Interface edits in a nanobody designed against a bacterial nucleotidyltransferase domain

The target was a bacterial polymerase beta nucleotidyltransferase domain-containing protein.

Target sequence: MISVSEGQLKIILDIIREFVPHCEVRAFGSRYKWTAKVYSDLDLSIEGEDKLDWTLMENIQEAFQESDLPFRVDILDWNAISPEFKKVIEQGYEVIYTA

Starting nanobody, numbered sequentially along the chain: EVQLLESGGGEVQPGGSLRLSCAASGFPIRRMLMSWYRQAPGKQREWVSTILSRGSTYYAESVKGRFTISRDNAKNTLYLQMSSLRAEDTAVYYCAAENRFGGPGTSSDSEGEEYWGQGTLVTVKP

Modelled complex:
Amino acid sequence: MISVSEGQLKIILDIIREFVPHCEVRAFGSRYKWTAKVYSDLDLSIEGEDKLDWTLMENIQEAFQESDLPFRVDILDWNAISPEFKKVIEQGYEVIYTA
Amino acid sequence: EVQLLESGGGEVQPGGSLRLSCAASGFPIRRMLMSWYRQAPGKQREWVSTILSRGSTYYAESVKGRFTISRDNAKNTLYLQMSSLRAEDTAVYYCAAENRFGGPGTSSDSEGEEYWGQGTLVTVKP
Repeated sequence: MISVSEGQLKIILDIIREFVPHCEVRAFGSRYKWTAKVYSDLDLSIEGEDKLDWTLMENIQEAFQESDLPFRVDILDWNAISPEFKKVIEQGYEVIYTA
Repeated sequence: EVQLLESGGGEVQPGGSLRLSCAASGFPIRRMLMSWYRQAPGKQREWVSTILSRGSTYYAESVKGRFTISRDNAKNTLYLQMSSLRAEDTAVYYCAAENRFGGPGTSSDSEGEEYWGQGTLVTVKP
């Protein structure tokens, strides 16, 4: 369970279901490790079958920014990031959503 | 054309500090995943630190607590503040930029999606 409230998780999952219902979404970083401060960012990796559309990812970022979450959400496309950074994510993550 | 230019390297005594800069041109760094890597003589290139577009920072265990990655979006420049330097930090340090998303056009092909600087040498004397 990532370090967010039940209400915050609902907001996160509602956005994911609206925009990327067919993807696997992983949370990593401080909110996964329970080292987060109150306003630490939430870092998410989104994996579709192929690289996701540029405009879709911008719309997801905007949806998180417009939400009632008290922290920023950073999103990455798993299929667009380097193998080196994938290794960072693979050191610790939780799947929060799968199609 | 996309360019990344590192600077700020040099010789330093153990326990000293240096600040590396990476000036980017041809793209806004605020939209990219920005990283520092280093390569010591005879060793493989290793990841040092990454800053995400919204500001989350990540560090290799070997540098955590001693190095700080940051950026100035207005100057389009990435920084690495290094302190408490040790002999094992001696390496050529590289700035790298990569897309968070697939890009427009030939984005299904990852060619041109990752950019590297030429590197700046940091030498920590024994």

All structures and binding outcomes here were computed predictions, and none was measured experimentally.

Round 1 tested Y58N/N99D. Binder Y58, in CDR2, lay against target F28, G29 and F85 and hydrogen-bonded to D43, while binder N99, in CDR3, grazed target A80 and I81. In predicted binding, the variant was essentially unchanged, and the starting design remained the parent. N58 only brushed the target, and D99 stayed peripheral. New contacts between binder S56 and target D41 may have offset the loss of the ring.

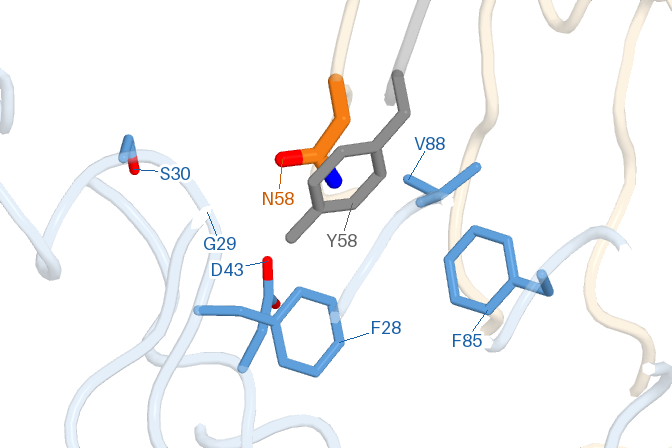
Y58N, with the old side chain in gray, the new one in orange and target residues, including F28, D43 and F85, in blue. Dashes in these pictures mark polar contacts in a single prediction; the description keeps to bonds found in a majority of the models.

Round 2 made L52Y/G55R in CDR2. L52 contacted target D43, D74 and F85, and G55 skimmed target D41 and D74. Predicted affinity declined from the parent. The variant could not be placed reliably, so crowding by the larger side chains was only a possible cause.

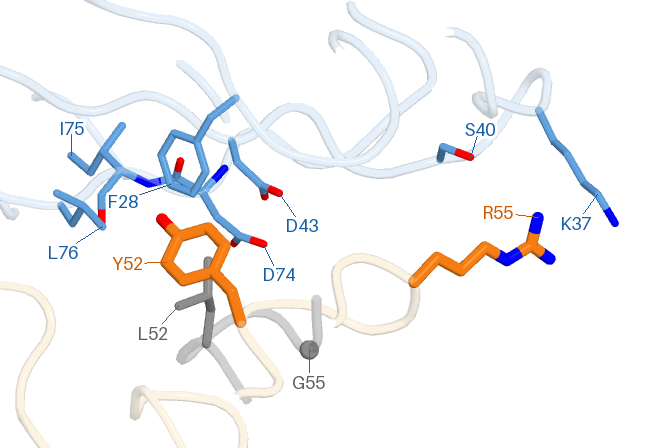
L52Y/G55R with target residues including F28, D43 and D74.

Round 3 introduced S56K, replacing a CDR2 serine hydrogen-bonded to target D43. In the model, the edit appeared to leave the binder worse at binding. No dependable pose emerged. Although lysine complements aspartate in charge, it may have been too long for this site.

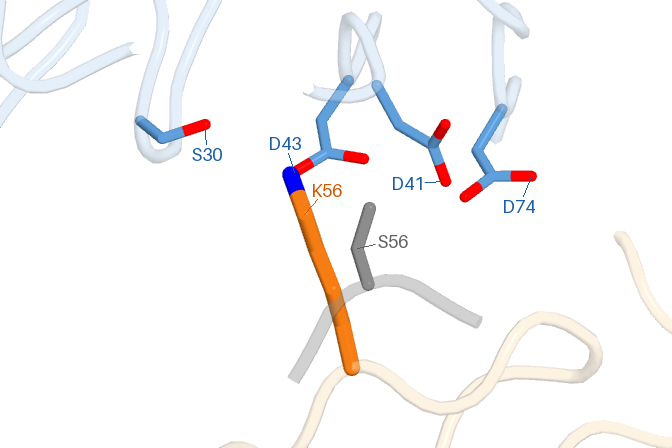
S56K with target S30, D41, D43 and D74.

Round 4 applied L52N to the leucine lying against target D43, D74 and F85. The edit was notable for impairing predicted binding. The resulting geometry was uncertain, but a polar amide plausibly made a poor substitute for leucine's nonpolar surface.

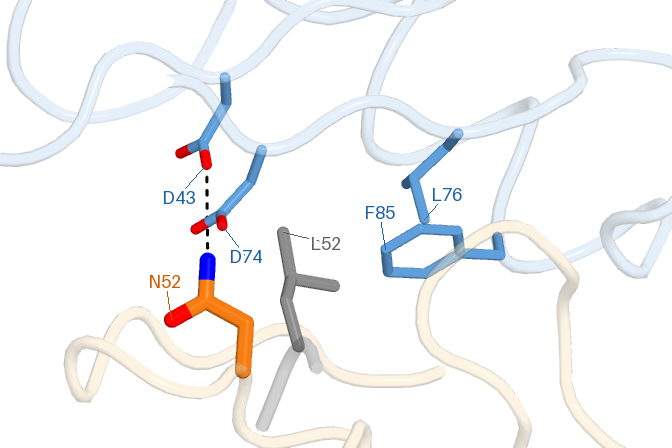
L52N with target D43, D74, L76 and F85.

Round 5 combined S53R/F101W. S53 in CDR2 hydrogen-bonded to target D74, and F101 in CDR3 rested on target W54, M57, E58 and I75. The computed call was better, and the variant became the parent. W101 kept those neighbors, reached target Q61 and formed a backbone hydrogen bond with target D77, whereas R53 only grazed D74. The pose shifted, drawing binder T50 and L52 off target F85. The larger ring may have covered its largely nonpolar patch more fully, though neither edit was tested alone.

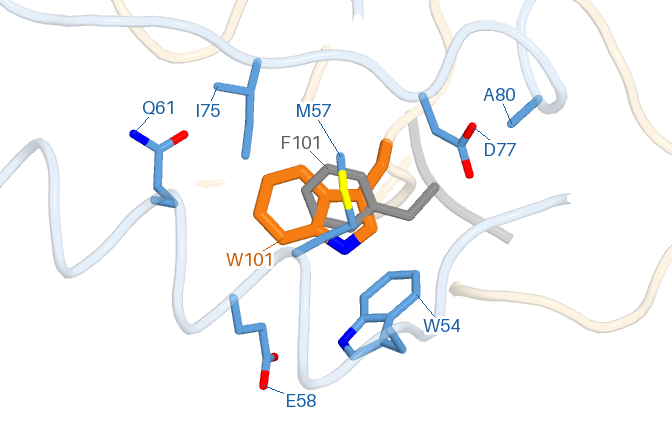
F101W with target residues including W54, M57, Q61 and I75.

Round 6 tested S56D/P104V. S56 still bonded to target D43, while P104 in CDR3 touched target F85 and made a backbone hydrogen bond to S82. Binding-wise, the variant was predicted to be severely impaired. It had no reliable pose. Repulsion between D56 and target D43 was plausible, but removing the proline could also have altered the loop.

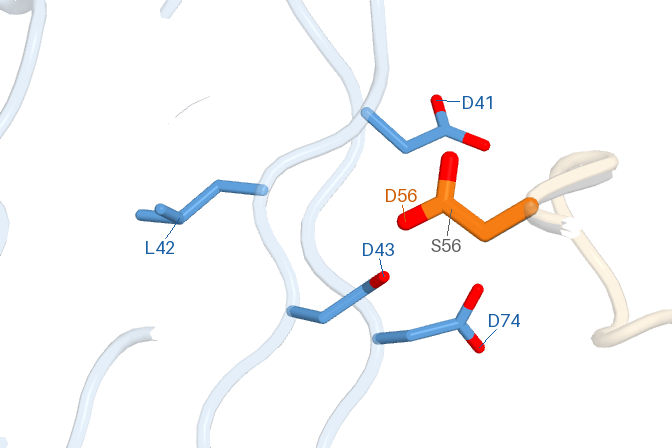
S56D, laid onto the parent's pose, with target D41, L42, D43 and D74.

Round 7 made N99D/D109G in CDR3. N99 lightly touched target W54, and D109 formed a salt bridge with target K51. Modelled affinity fell below the parent's. The new contacts were uncertain, leaving the removed salt bridge, a more flexible loop and the charge at position 99 as possible causes.

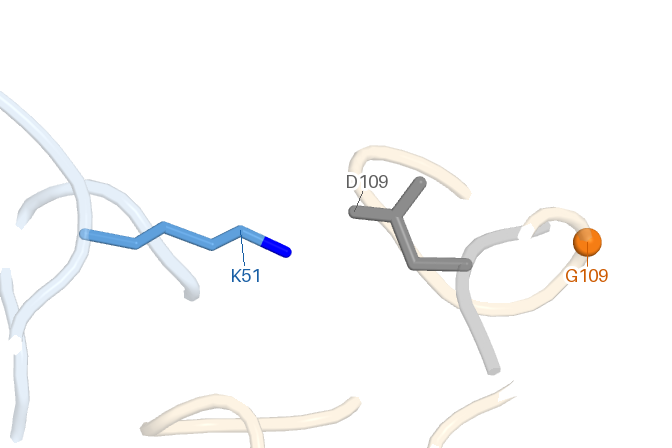
D109G with target K51.

Round 8 introduced R53S/R54K in CDR2. R53 grazed target D74, while R54 lay against target D41, D74 and the like-charged R72, with a backbone hydrogen bond to D74. In the model, the pair appeared to weaken binding. Both new residues hydrogen-bonded to D74, and a shift in pose returned binder T50 and L52 to target F85. However, binder W101 lost its bond to target D77 and binder P104 left target S82 and F85, which may have outweighed those gains.

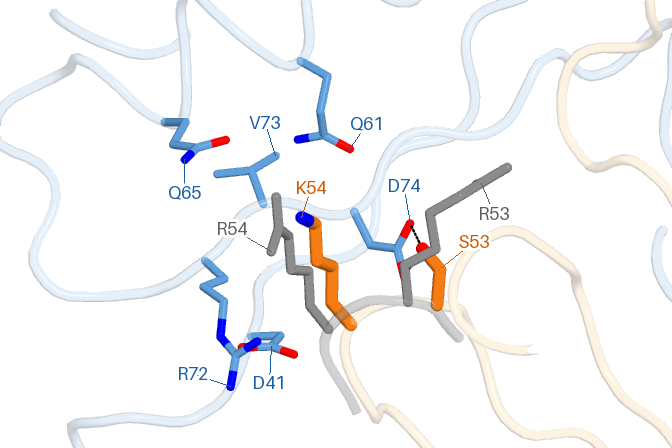
R53S/R54K with target residues including D41, R72 and D74.

Round 9 tested R54Q/Y58I. Binder R54 sat against target D41, R72 and D74, and binder Y58 contacted target F28, F85 and V88 and bonded to D43. The pair was of interest because predicted binding hardly moved, and it was not kept. In a shifted pose, Q54 retained the backbone bond to target D74, I58 met target F28, G29 and F85, and binder R45 gained a salt bridge with target E84. Preserved nonpolar contact and the new bridge may have made up for the missing hydroxyl.

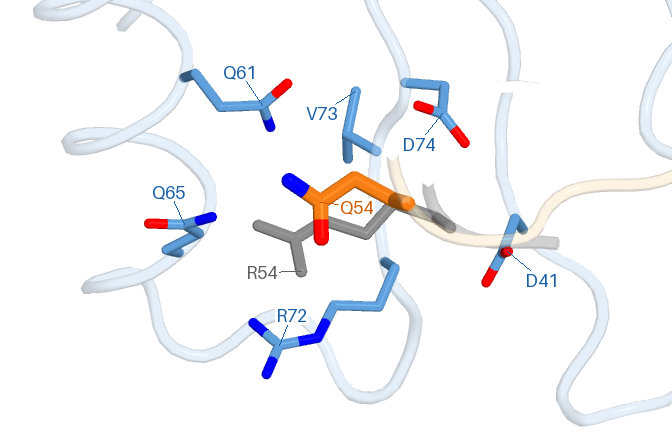
R54Q with target residues including Q61, R72 and D74.

Round 10 combined Y58N/D109G, replacing the tyrosine beside target F28, D43, F85 and V88 and the aspartate paired with target K51. The predicted call was worse, and the model settled on no clear pose. Y58N had been tolerated in round 1, and both variants containing D109G had declined. This cast suspicion on D109G, although differing parents and partner edits prevented a firm assignment.

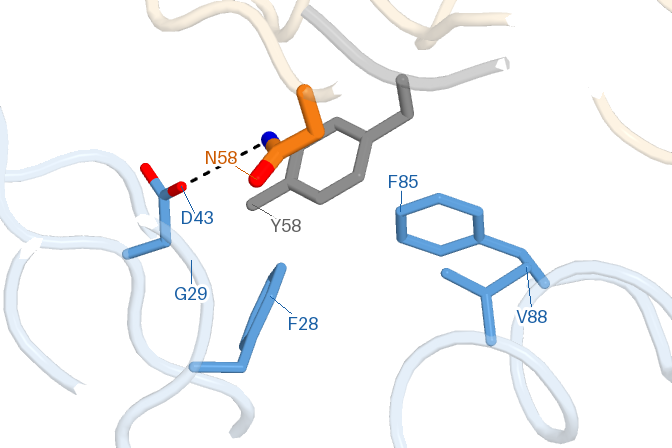
Y58N with target F28, G29, D43, F85 and V88.

Round 11 made R54F/E113I. Binder R54 contacted target D41, R72 and D74, whereas E113 in CDR3 had no stable partner. Predicted binding was greatly improved, and the variant became the parent. F54 lay along target D41, R72, V73 and D74, and I113 reached target S82. As the pose shifted, binder Y37, T50 and L52 gained contacts with target E84, F85 and F28, respectively, while binder W101 lost its bond to target D77. Relief of repulsion near R72 and added nonpolar contact probably helped, but the two edits' shares could not be separated.

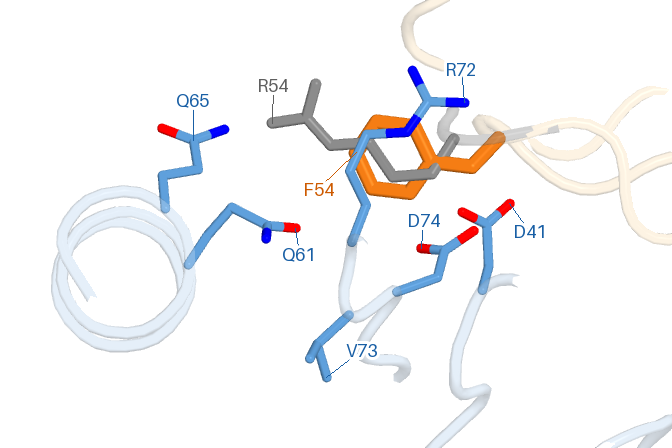
R54F with target residues including D41, R72, V73 and D74.

Round 12 introduced R100P in CDR3. R100 formed a salt bridge with target D74, touched L76 and shared a backbone hydrogen bond with D77. Predicted affinity rose far above the parent's, and this variant took its place. P100 preserved the L76 and D77 contacts, binder R53 took over the bridge to D74, and binder E98 gained a hydrogen bond to the backbone of target S82. Proline may have stiffened the loop in a suitable shape while ending competition between two arginines for one aspartate.

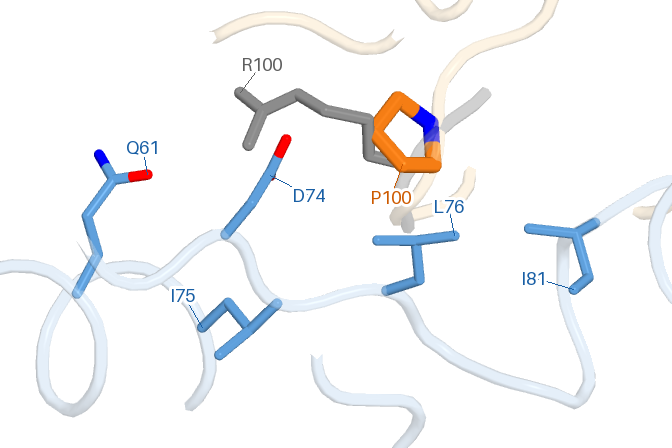
R100P with target residues including D74, I75 and L76.

Round 13 tested S110D/E111D in CDR3. Both original residues brushed target N79, and E111 also skimmed target A80 and I81. In the model, binding appeared no better or worse, so the parent stayed. D110 had no lasting contact and D111 only grazed target S82 and P83. Although binder T106 gained a hydrogen bond to target K51, the edited side chains seemed too peripheral to matter.

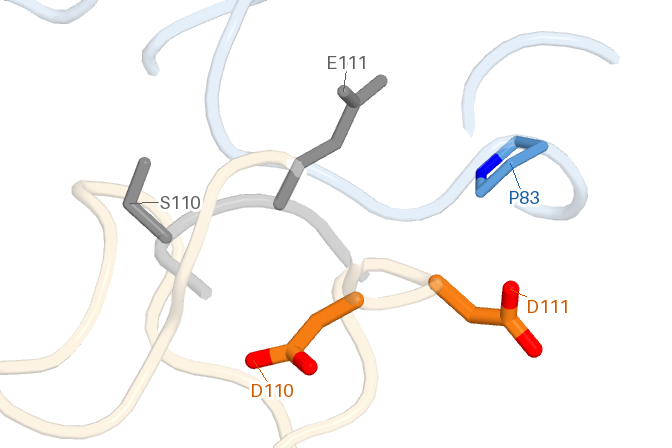
S110D/E111D with target P83, the parent laid onto the variant's pose.

Round 14 made E111K/G112R. E111 lay at the fringe of target N79 to I81, and binder G112 shared a backbone hydrogen bond with target A80. Notably, the added positive charge left predicted binding about level, and the pair was not adopted. K111 found no steady partner. R112 settled against target A80, I81 and S82 while binder I113 lost S82, suggesting that one contact had been traded for another.

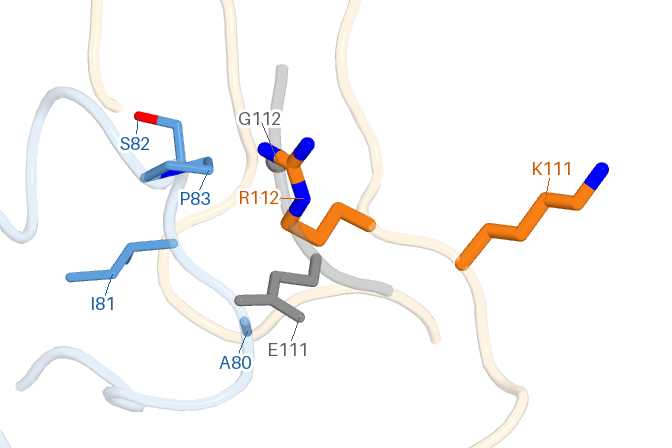
E111K/G112R with target A80, I81, S82 and P83, the parent laid onto the variant's pose.

Round 15 applied S110G to the serine that skimmed target N79. The computed call was no appreciable difference, and the parent was retained. G110 made no persistent contact, consistent with a position that contributed little.

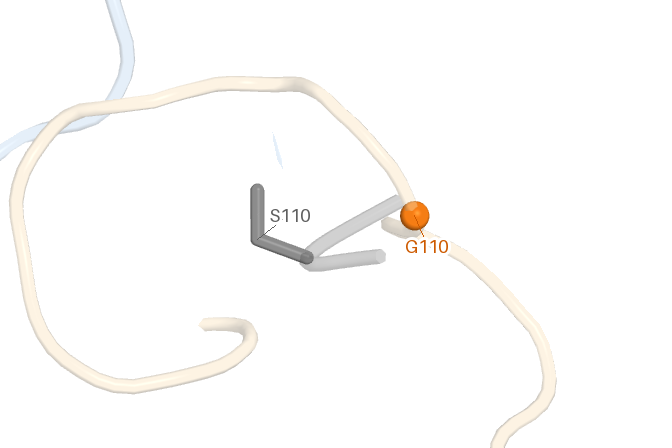
S110G, the parent laid onto the variant's pose, with no target residue near enough to draw.

Round 16 tested R53Q/F54R. R53 made a salt bridge with target D74 and a hydrogen bond to Q61, while binder F54 lay along target D41 and R72 to D74. In terms of predicted binding, the variant was impaired. Q53 touched D74 without a salt bridge, R54 brought positive charge back beside target R72, and binder L33, P100 and I113 lost contacts. Both charge changes plausibly contributed.

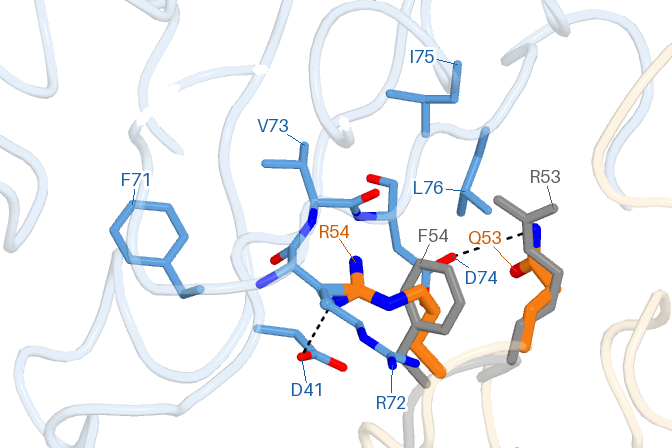
R53Q/F54R with target residues including D41, R72 and D74.

Round 17 introduced F54G/W101S. Binder F54 covered target D41 and R72 to D74, and W101 covered target W54, M57, E58, Q61 and I75. Expected affinity declined from the parent. G54 made only a backbone hydrogen bond to target D74, and S101 touched only target M57. The loss of broad aromatic contact was the likely cause, though neither edit was isolated.

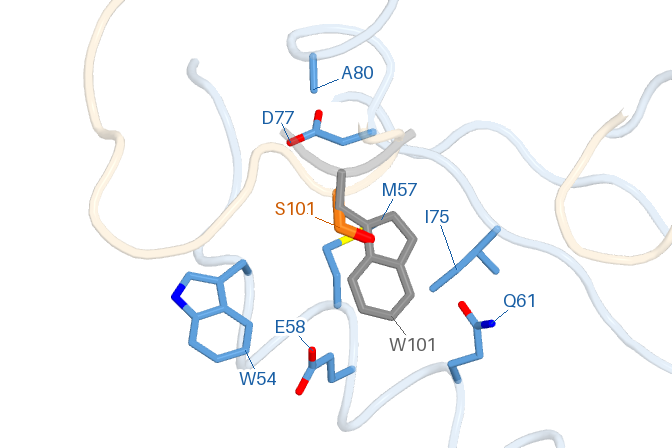
W101S with target residues including W54, M57, E58 and I75.

Round 18 made Y58H at the tyrosine that contacted target F28, G29, F85 and V88 and hydrogen-bonded to D43. In the model, the edit appeared to leave a weaker binder. H58 kept F28, F85 and V88 but lost G29 and the D43 bond, and binder E98 loosened against target S82. Earlier parents had tolerated losing the D43 bond in paired edits, so its loss was at most a context-dependent explanation.

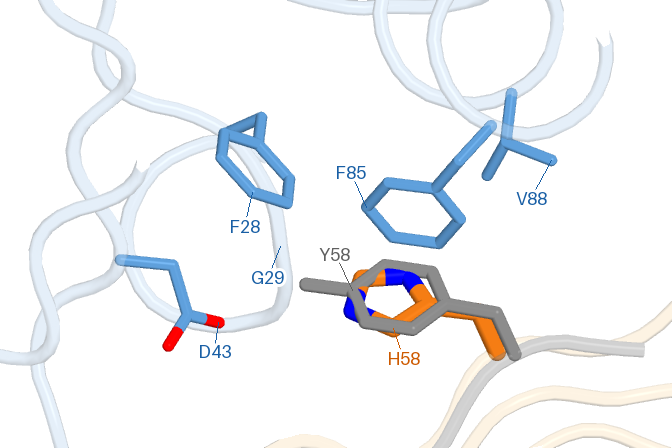
Y58H with target F28, G29, D43, F85 and V88.

The best design overall came from round 12 and carried S53R/R54F/R100P/F101W/E113I. It was predicted to bind far better than the starting nanobody, and its interface was modelled with confidence.

Final sequence: EVQLLESGGGEVQPGGSLRLSCAASGFPIRRMLMSWYRQAPGKQREWVSTILRFGSTYYAESVKGRFTISRDNAKNTLYLQMSSLRAEDTAVYYCAAENPWGGPGTSSDSEGIEYWGQGTLVTVKP

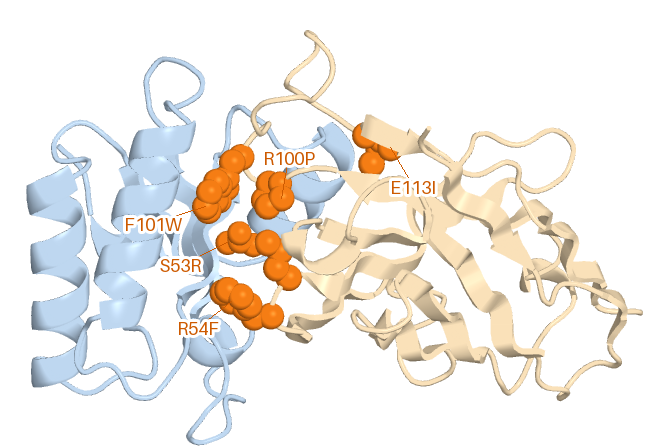
The whole final complex, with the target in pale blue, the binder in pale orange and the side chains that differ from the start as orange spheres.

Taken together, the predictions favored an interface carried by CDR2 and CDR3. The preferred binder had a large aromatic at position 101 against target W54, M57 and I75, an uncharged aromatic at 54 beside target R72, arginine at 53 paired with target D74, and a nonpolar residue at 113 against target S82. All of these arrived in paired edits, and only proline at 100, against target L76, was shown to help as a single edit. The predictions also favored keeping leucine at binder position 52 and tyrosine at 58 against target F28 and F85, and a small hydrogen-bonding serine at 56 facing target D43. Binder positions 110 to 112 tolerated change without benefit. The results argued against a charged residue at 56, asparagine at 52 and histidine at 58 and, less directly, against positive charge at 54, glycine at 109 and shrinking the aromatics at 54 and 101 together.